Target, a thiol-disulfide isomerase/thioredoxin from Spirochaetota: MNSFHEFDNLEDVKEFIKSGRMRLVYLSRPACGVCSAIKIKVLEIIGKYPELEGTYVNMDIIPESAGEFSIFTIPGIILYIDGKESIREARYVSIEQLEAQIDRFYHMIFD

Starting minibinder: NNEEYYDQLEEQAYEILAMLKSGKLSKEEAKNDMKIYFDFLEYLKKKGVDLKKYEKTKKILEAVYKKIKAQ

All structures and outcomes described here were predicted computationally, and none was measured in an experiment.

## Candidate 1: F40L

Leucine replaced Phe40 in binder helix 2, which lay against target Ala66, Gly67, Ser70 and Phe72. Predicted binding was greatly reduced relative to the starting design, which served as the reference. No reliable pose emerged. The smaller side chain probably could not cover this patch as the flat ring had.

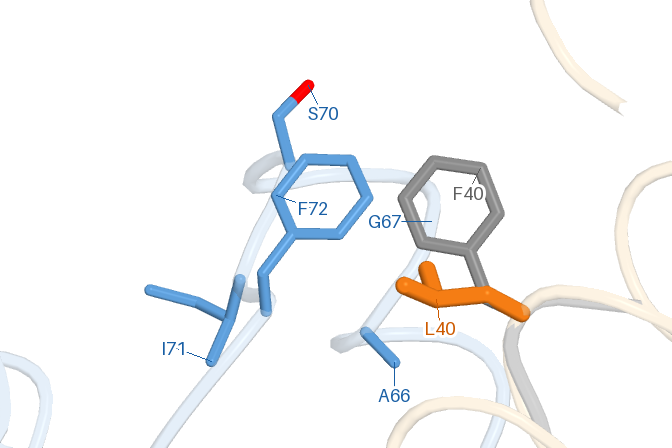
F40L overlaid on the reference pose near target Ala66, Gly67 and Phe72, with the old side chain gray, the new one orange and target residues blue. The close-ups each come from a single predicted structure, whose polar contacts are dashed; the text goes by what most predictions agree on, which may be fewer bonds.

## Candidate 2: F40I

The same binder ring, spanning target Ala66, Gly67, Ser70 and Phe72, was exchanged for isoleucine. This sharply reduced predicted binding and left the binder's placement uncertain. Together with F40L, it suggested that hydrophobicity alone could not substitute for the size and shape of phenylalanine.

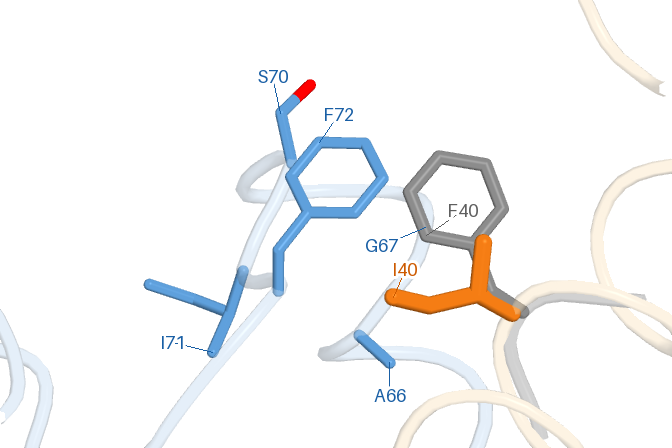
F40I on the reference pose, beside target Ala66, Gly67, Ser70 and Phe72.

## Candidate 3: D39E

Asp39 in binder helix 2, which rested against target Pro63, was lengthened to glutamate. Predicted binding was strongly reduced, and the complex could not be modelled with confidence. Since charge was conserved, the added length may have crowded the site or brought the carboxylate nearer to target Asp60.

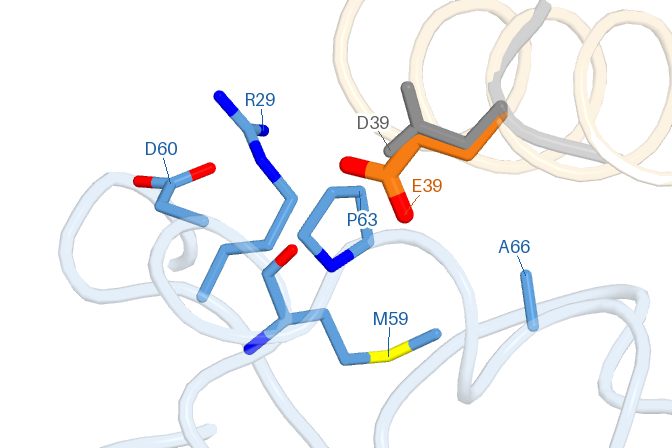
D39E on the reference pose, with target Arg29, Asp60 and Pro63.

## Candidate 4: N32K

Lysine replaced Asn32 in binder helix 2, a hydrogen-bond partner of target Arg29. A large reduction in predicted binding followed, with no dependable pose. Lysine cannot accept a hydrogen bond from arginine through its charged side chain, and the two positive charges probably repelled each other.

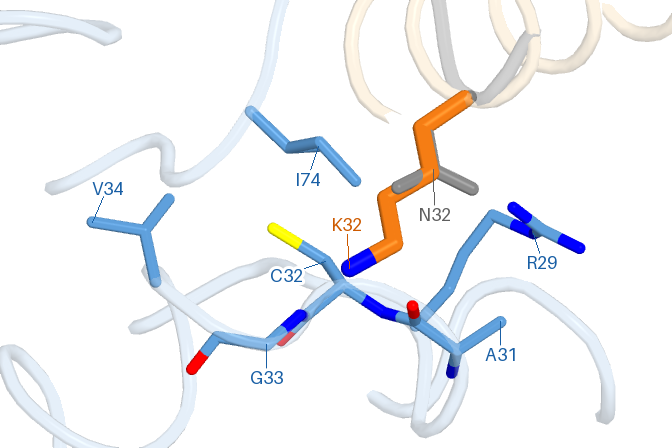
N32K on the reference pose, near target Arg29, Cys32 and Ile74.

## Candidate 5: E28D

Glu28 in binder helix 2, which only grazed target Ala31, was shortened to aspartate. Predicted binding was essentially unchanged, and the mutation was not kept. Asp28 made no persistent contact with the target, consistent with a peripheral position where either acidic residue could serve.

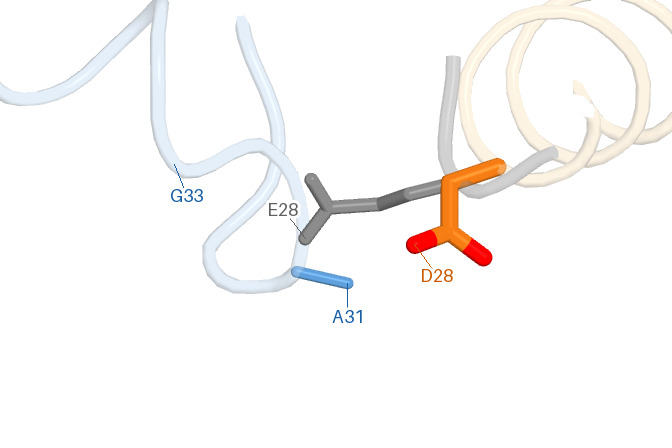
E28D beside target Ala31 and Gly33.

## Candidate 6: Y43F

Tyr43 in binder helix 2 lay along target Glu64, Gly67 and Glu68 and hydrogen-bonded to Glu68. With phenylalanine in its place, predicted binding was reduced. The pose was uncertain, but loss of the hydroxyl, and with it the ring's hydrogen-bond donor, was a likely cause.

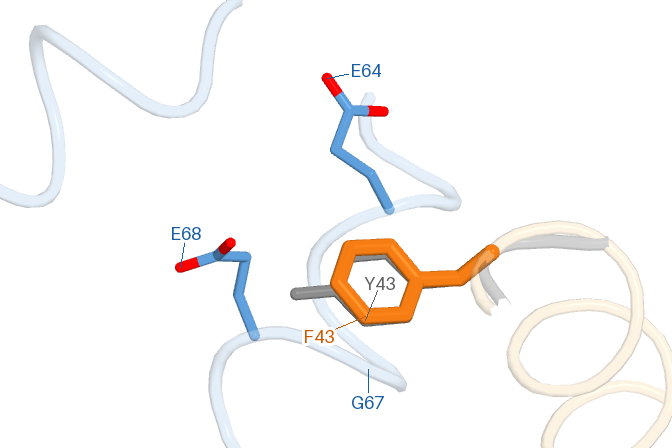
Y43F on the reference pose, with target Glu64, Gly67 and Glu68.

## Candidate 7: E29N

Asparagine replaced Glu29 in binder helix 2, which had only marginal contact with target Val34. Predicted binding was greatly reduced, and no trustworthy arrangement of the chains was obtained. The slight original contact did not explain so large an effect.

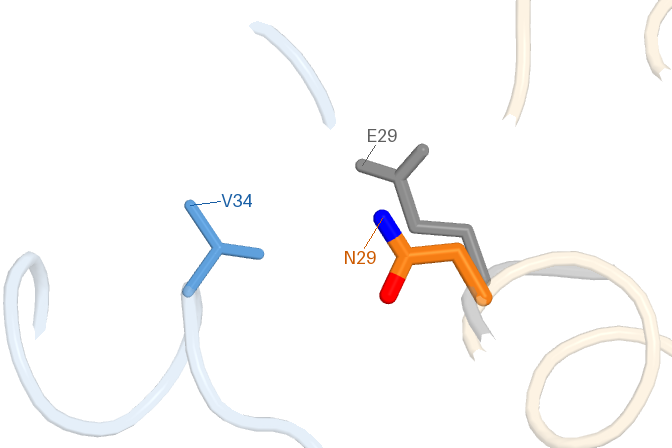
E29N on the reference pose, next to target Val34.

## Candidate 8: Y43G

Binder Tyr43 became glycine, removing the side chain that met target Glu64, Gly67 and Glu68. Predicted binding was severely reduced, leaving the pose unresolved. The larger loss than with Y43F suggested that the ring contributed alongside the hydroxyl, although glycine may also have destabilized the helix.

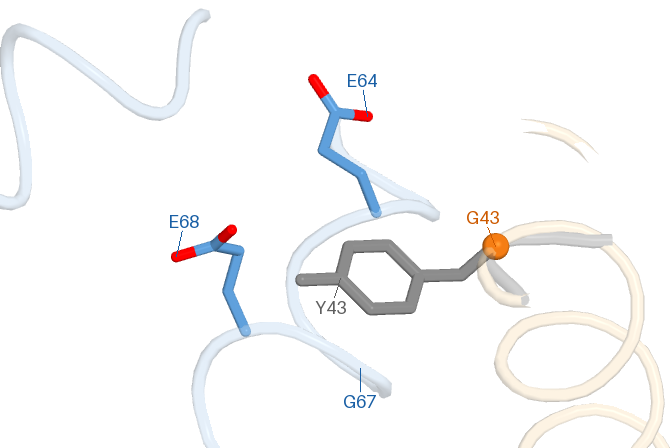
Y43G on the reference pose, facing target Glu64, Gly67 and Glu68.

## Candidate 9: K47N

Lys47 in binder helix 2, which had no consistent target contact, was changed to asparagine. The mutation greatly reduced predicted binding and gave no reliable complex. Direct contacts offered no explanation, though the lysine's charge may have provided a longer-range attraction to target Glu68.

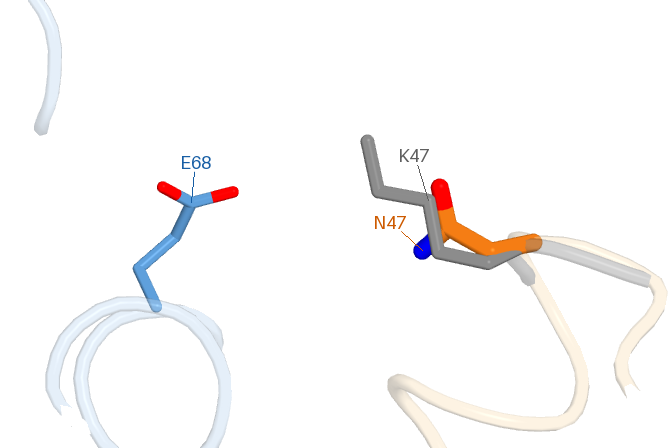
K47N on the reference pose, near target Glu68.

## Candidate 10: Q8Y

Tyrosine replaced Gln8 in binder helix 1, which sat against target Phe72. Predicted binding was reduced, and the new contacts could not be assigned with confidence. Although two aromatic rings can stack favorably, the space beside Phe72 may have suited the slimmer, more flexible glutamine.

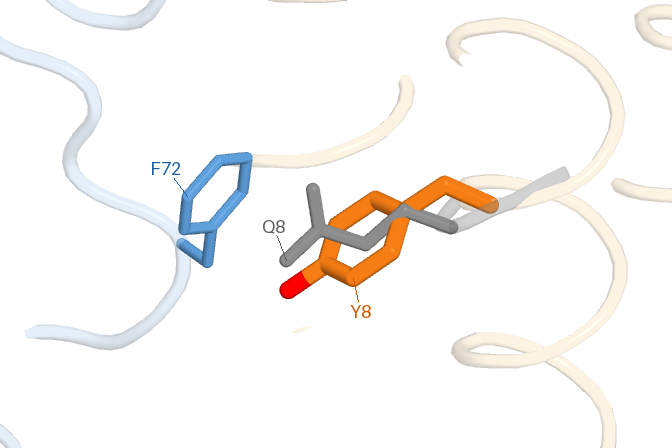
Q8Y beside target Phe72.

## Candidate 11: K47Q

Binder Lys47, without a stable partner on the target, was mutated to glutamine. Predicted binding was much reduced and the pose was doubtful. Glutamine is longer than asparagine but likewise neutral, so the result was again compatible with a role for the positive charge.

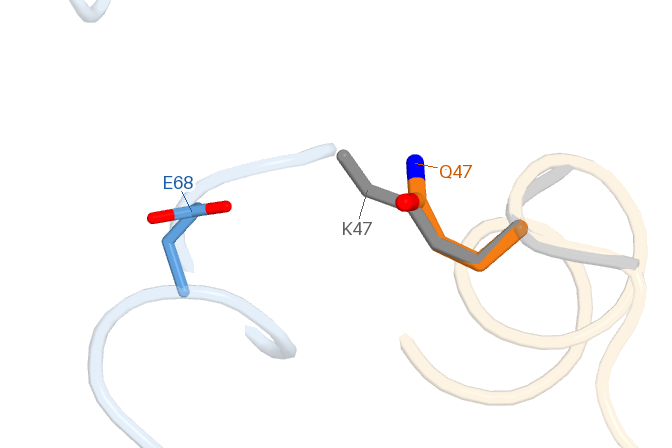
K47Q on the reference pose, with target Glu68.

## Candidate 12: I36F

Phenylalanine replaced Ile36 in binder helix 2, which nestled among target Met59, Phe72 and Ile74. The reduction in predicted binding was large, and the binder could not be placed reliably. This hydrophobic site probably accommodated a compact, branched side chain more readily than a bulky, rigid ring.

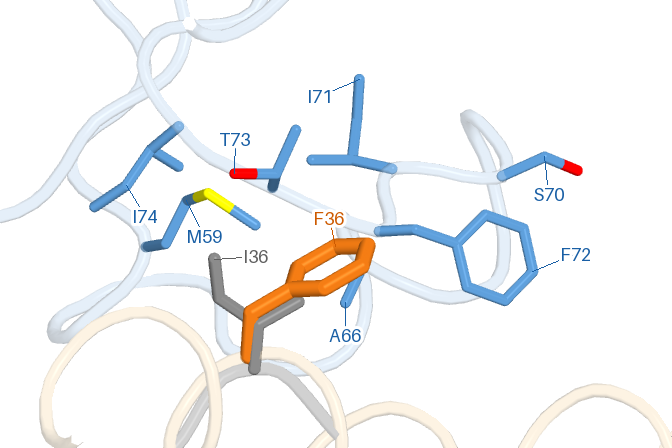
I36F on the reference pose, among target Met59, Phe72 and Ile74.

## Candidate 13: Q8F

Binder Gln8, in contact with target Phe72, became phenylalanine. Predicted binding was strongly reduced, with no well-defined pose. Both aromatic substitutions may have crowded the site, and the milder loss with tyrosine hinted that a polar group was also useful here.

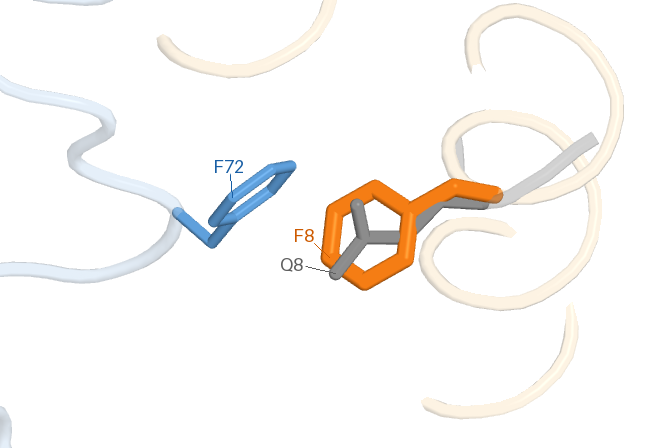
Q8F on the reference pose, next to target Phe72.

## Candidate 14: K35W

Tryptophan replaced Lys35 in binder helix 2, which lay against target Arg29 despite their like charges. Predicted binding was reduced, and the geometry of the complex was uncertain. Any relief of repulsion may have been outweighed by a poor fit of the indole or by lost attraction to nearby target Asp60.

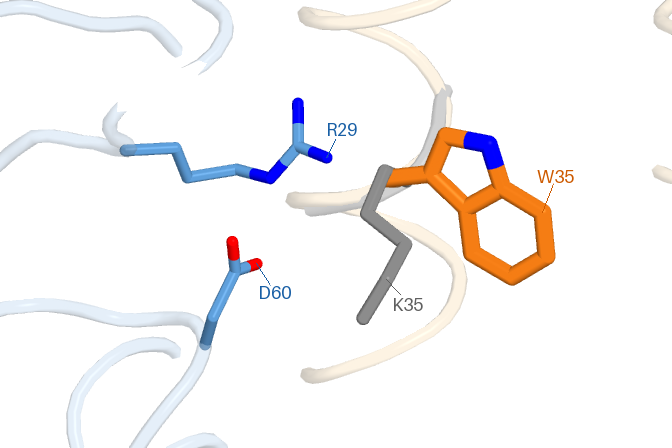
K35W on the reference pose, with target Arg29 and Asp60.

## Candidate 15: K47F

Phenylalanine was substituted for binder Lys47, which made no lasting target contact. This reduced predicted binding, though less than the two amides had, and yielded no dependable pose. All three mutations removed the positive charge, a plausible shared cause, but the contacts did not show why the ring cost less.

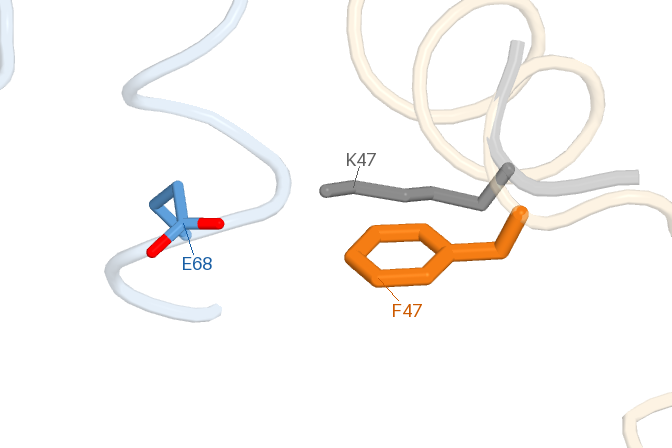
K47F on the reference pose, beside target Glu68.

## Candidate 16: Q12K

Lysine replaced Gln12 in binder helix 1, which only brushed target Phe72. Predicted binding was greatly improved, and this candidate became the reference. Lys12 now packed against Phe72. Its long aliphatic stem probably covered more of the ring, and a cation–π attraction may also have contributed.

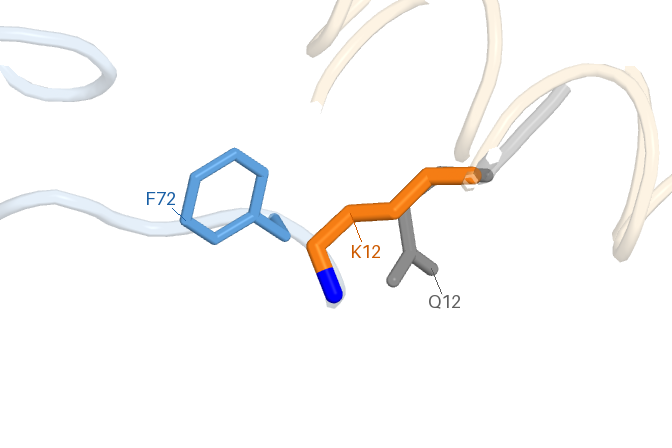
Q12K beside target Phe72.

## Candidate 17: Y43W

In the reference carrying Q12K, tryptophan replaced binder Tyr43, which contacted target Glu64, Gly67 and Glu68 and hydrogen-bonded to Glu68. Predicted binding was improved, and both mutations were carried forward.

Trp43 preserved the packing and the hydrogen bond, while binder Lys47 gained a salt bridge with target Glu68. Like tyrosine, and unlike phenylalanine or glycine, tryptophan combines an aromatic surface with a side-chain hydrogen-bond donor. Its broader ring and the new salt bridge may both have helped.

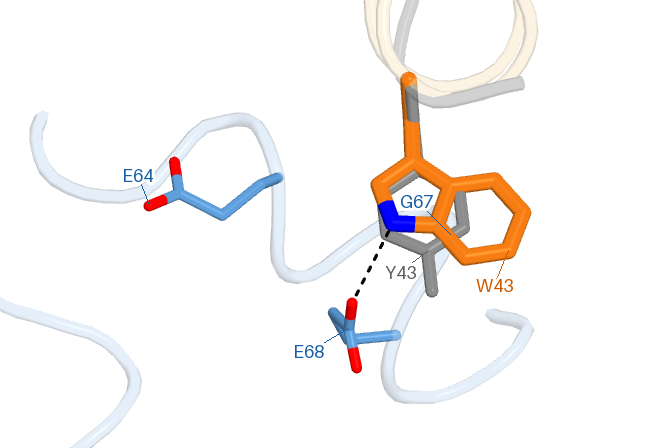
Y43W with target Glu64, Gly67 and Glu68.

## Candidate 18: Y5F

With Q12K and Y43W in place, phenylalanine replaced Tyr5 in binder helix 1, which made only glancing contact with target Ser70. A large improvement in predicted binding made this candidate the reference.

Phe5 settled against target Ala66, Gly67, Ile71 and Phe72, probably because a ring without a hydroxyl was easier to bury in this nonpolar patch. Other contacts shifted as well. Binder Asn32 gained contact with target Cys32, and binder Tyr37 recovered a hydrogen bond to the backbone of target Phe72 that had been present at the start. Binder Ile36 exchanged target Phe72 and Thr73 for Arg29, and binder Leu9 lost contact with Phe72. The gain may therefore have reflected a wider adjustment of the interface.

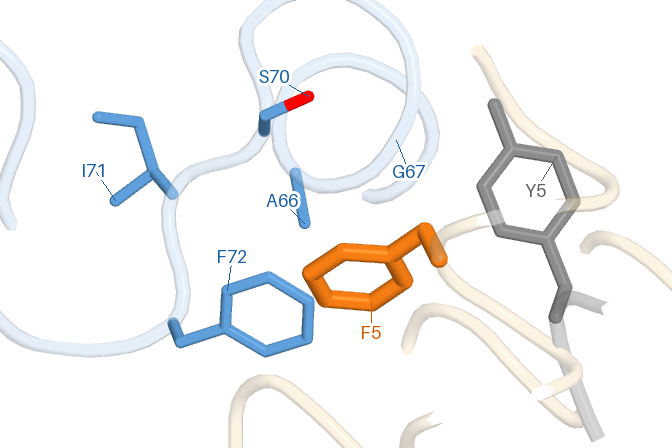
Y5F, with the previous binder overlaid on the new pose, near target Ala66, Gly67, Ser70, Ile71 and Phe72.

## Final design and interface preferences

The best design combined Y5F, Q12K and Y43W. Its predicted binding was greatly improved over the starting design, and its interface was modelled with confidence.

Final sequence: NNEEFYDQLEEKAYEILAMLKSGKLSKEEAKNDMKIYFDFLEWLKKKGVDLKKYEKTKKILEAVYKKIKAQ

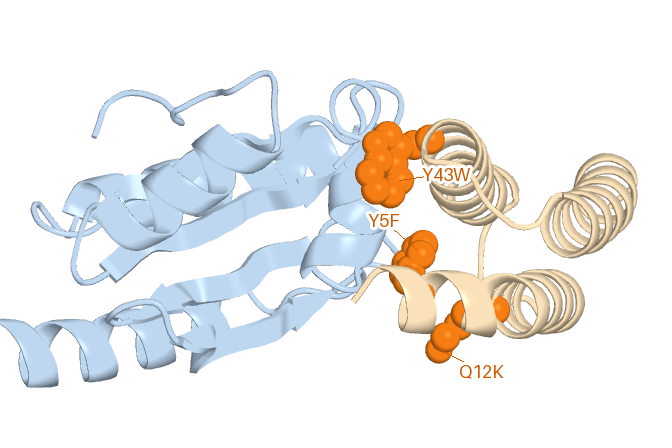
The final complex, with the target pale blue, the binder pale orange and the side chains changed by Y5F, Q12K and Y43W as orange spheres.

The predictions favored a binder that surrounded target Phe72 and covered the adjacent Ala66–Gly67 surface. That surface was best served by phenylalanine at binder positions 5 and 40. Around Phe72, the preferred side chains were flexible ones, glutamine at binder position 8 and lysine at 12, while binder Tyr37, which was never varied, supplied a hydrogen bond to the target backbone. Compact isoleucine at binder position 36 suited target Met59 and Ile74.

Near target Glu64 and Glu68, the predictions favored an aromatic hydrogen-bond donor at binder position 43, preferably tryptophan, and lysine at 47. In the final model, however, Trp43 lay against target Pro63 and Glu64, and neither binder residue showed a clear bond to Glu68, so those bonds may not be essential. Elsewhere, binder Asn32 hydrogen-bonded to target Arg29, and the untested binder Asp33 paired with target Thr73 and Arg91. Binder loop residues Lys24 and Leu25, also untested, met target Tyr92 and Arg91, respectively.

On the binder, the predictions disfavored leucine or isoleucine at position 40, the aromatic residues tried at 8, 35 and 36, lysine at 32, phenylalanine or glycine at 43, and neutral replacements at 47. Even the modest mutations D39E and E29N greatly reduced predicted binding, so neither chemical similarity nor sparse contact marked a position as safe to change.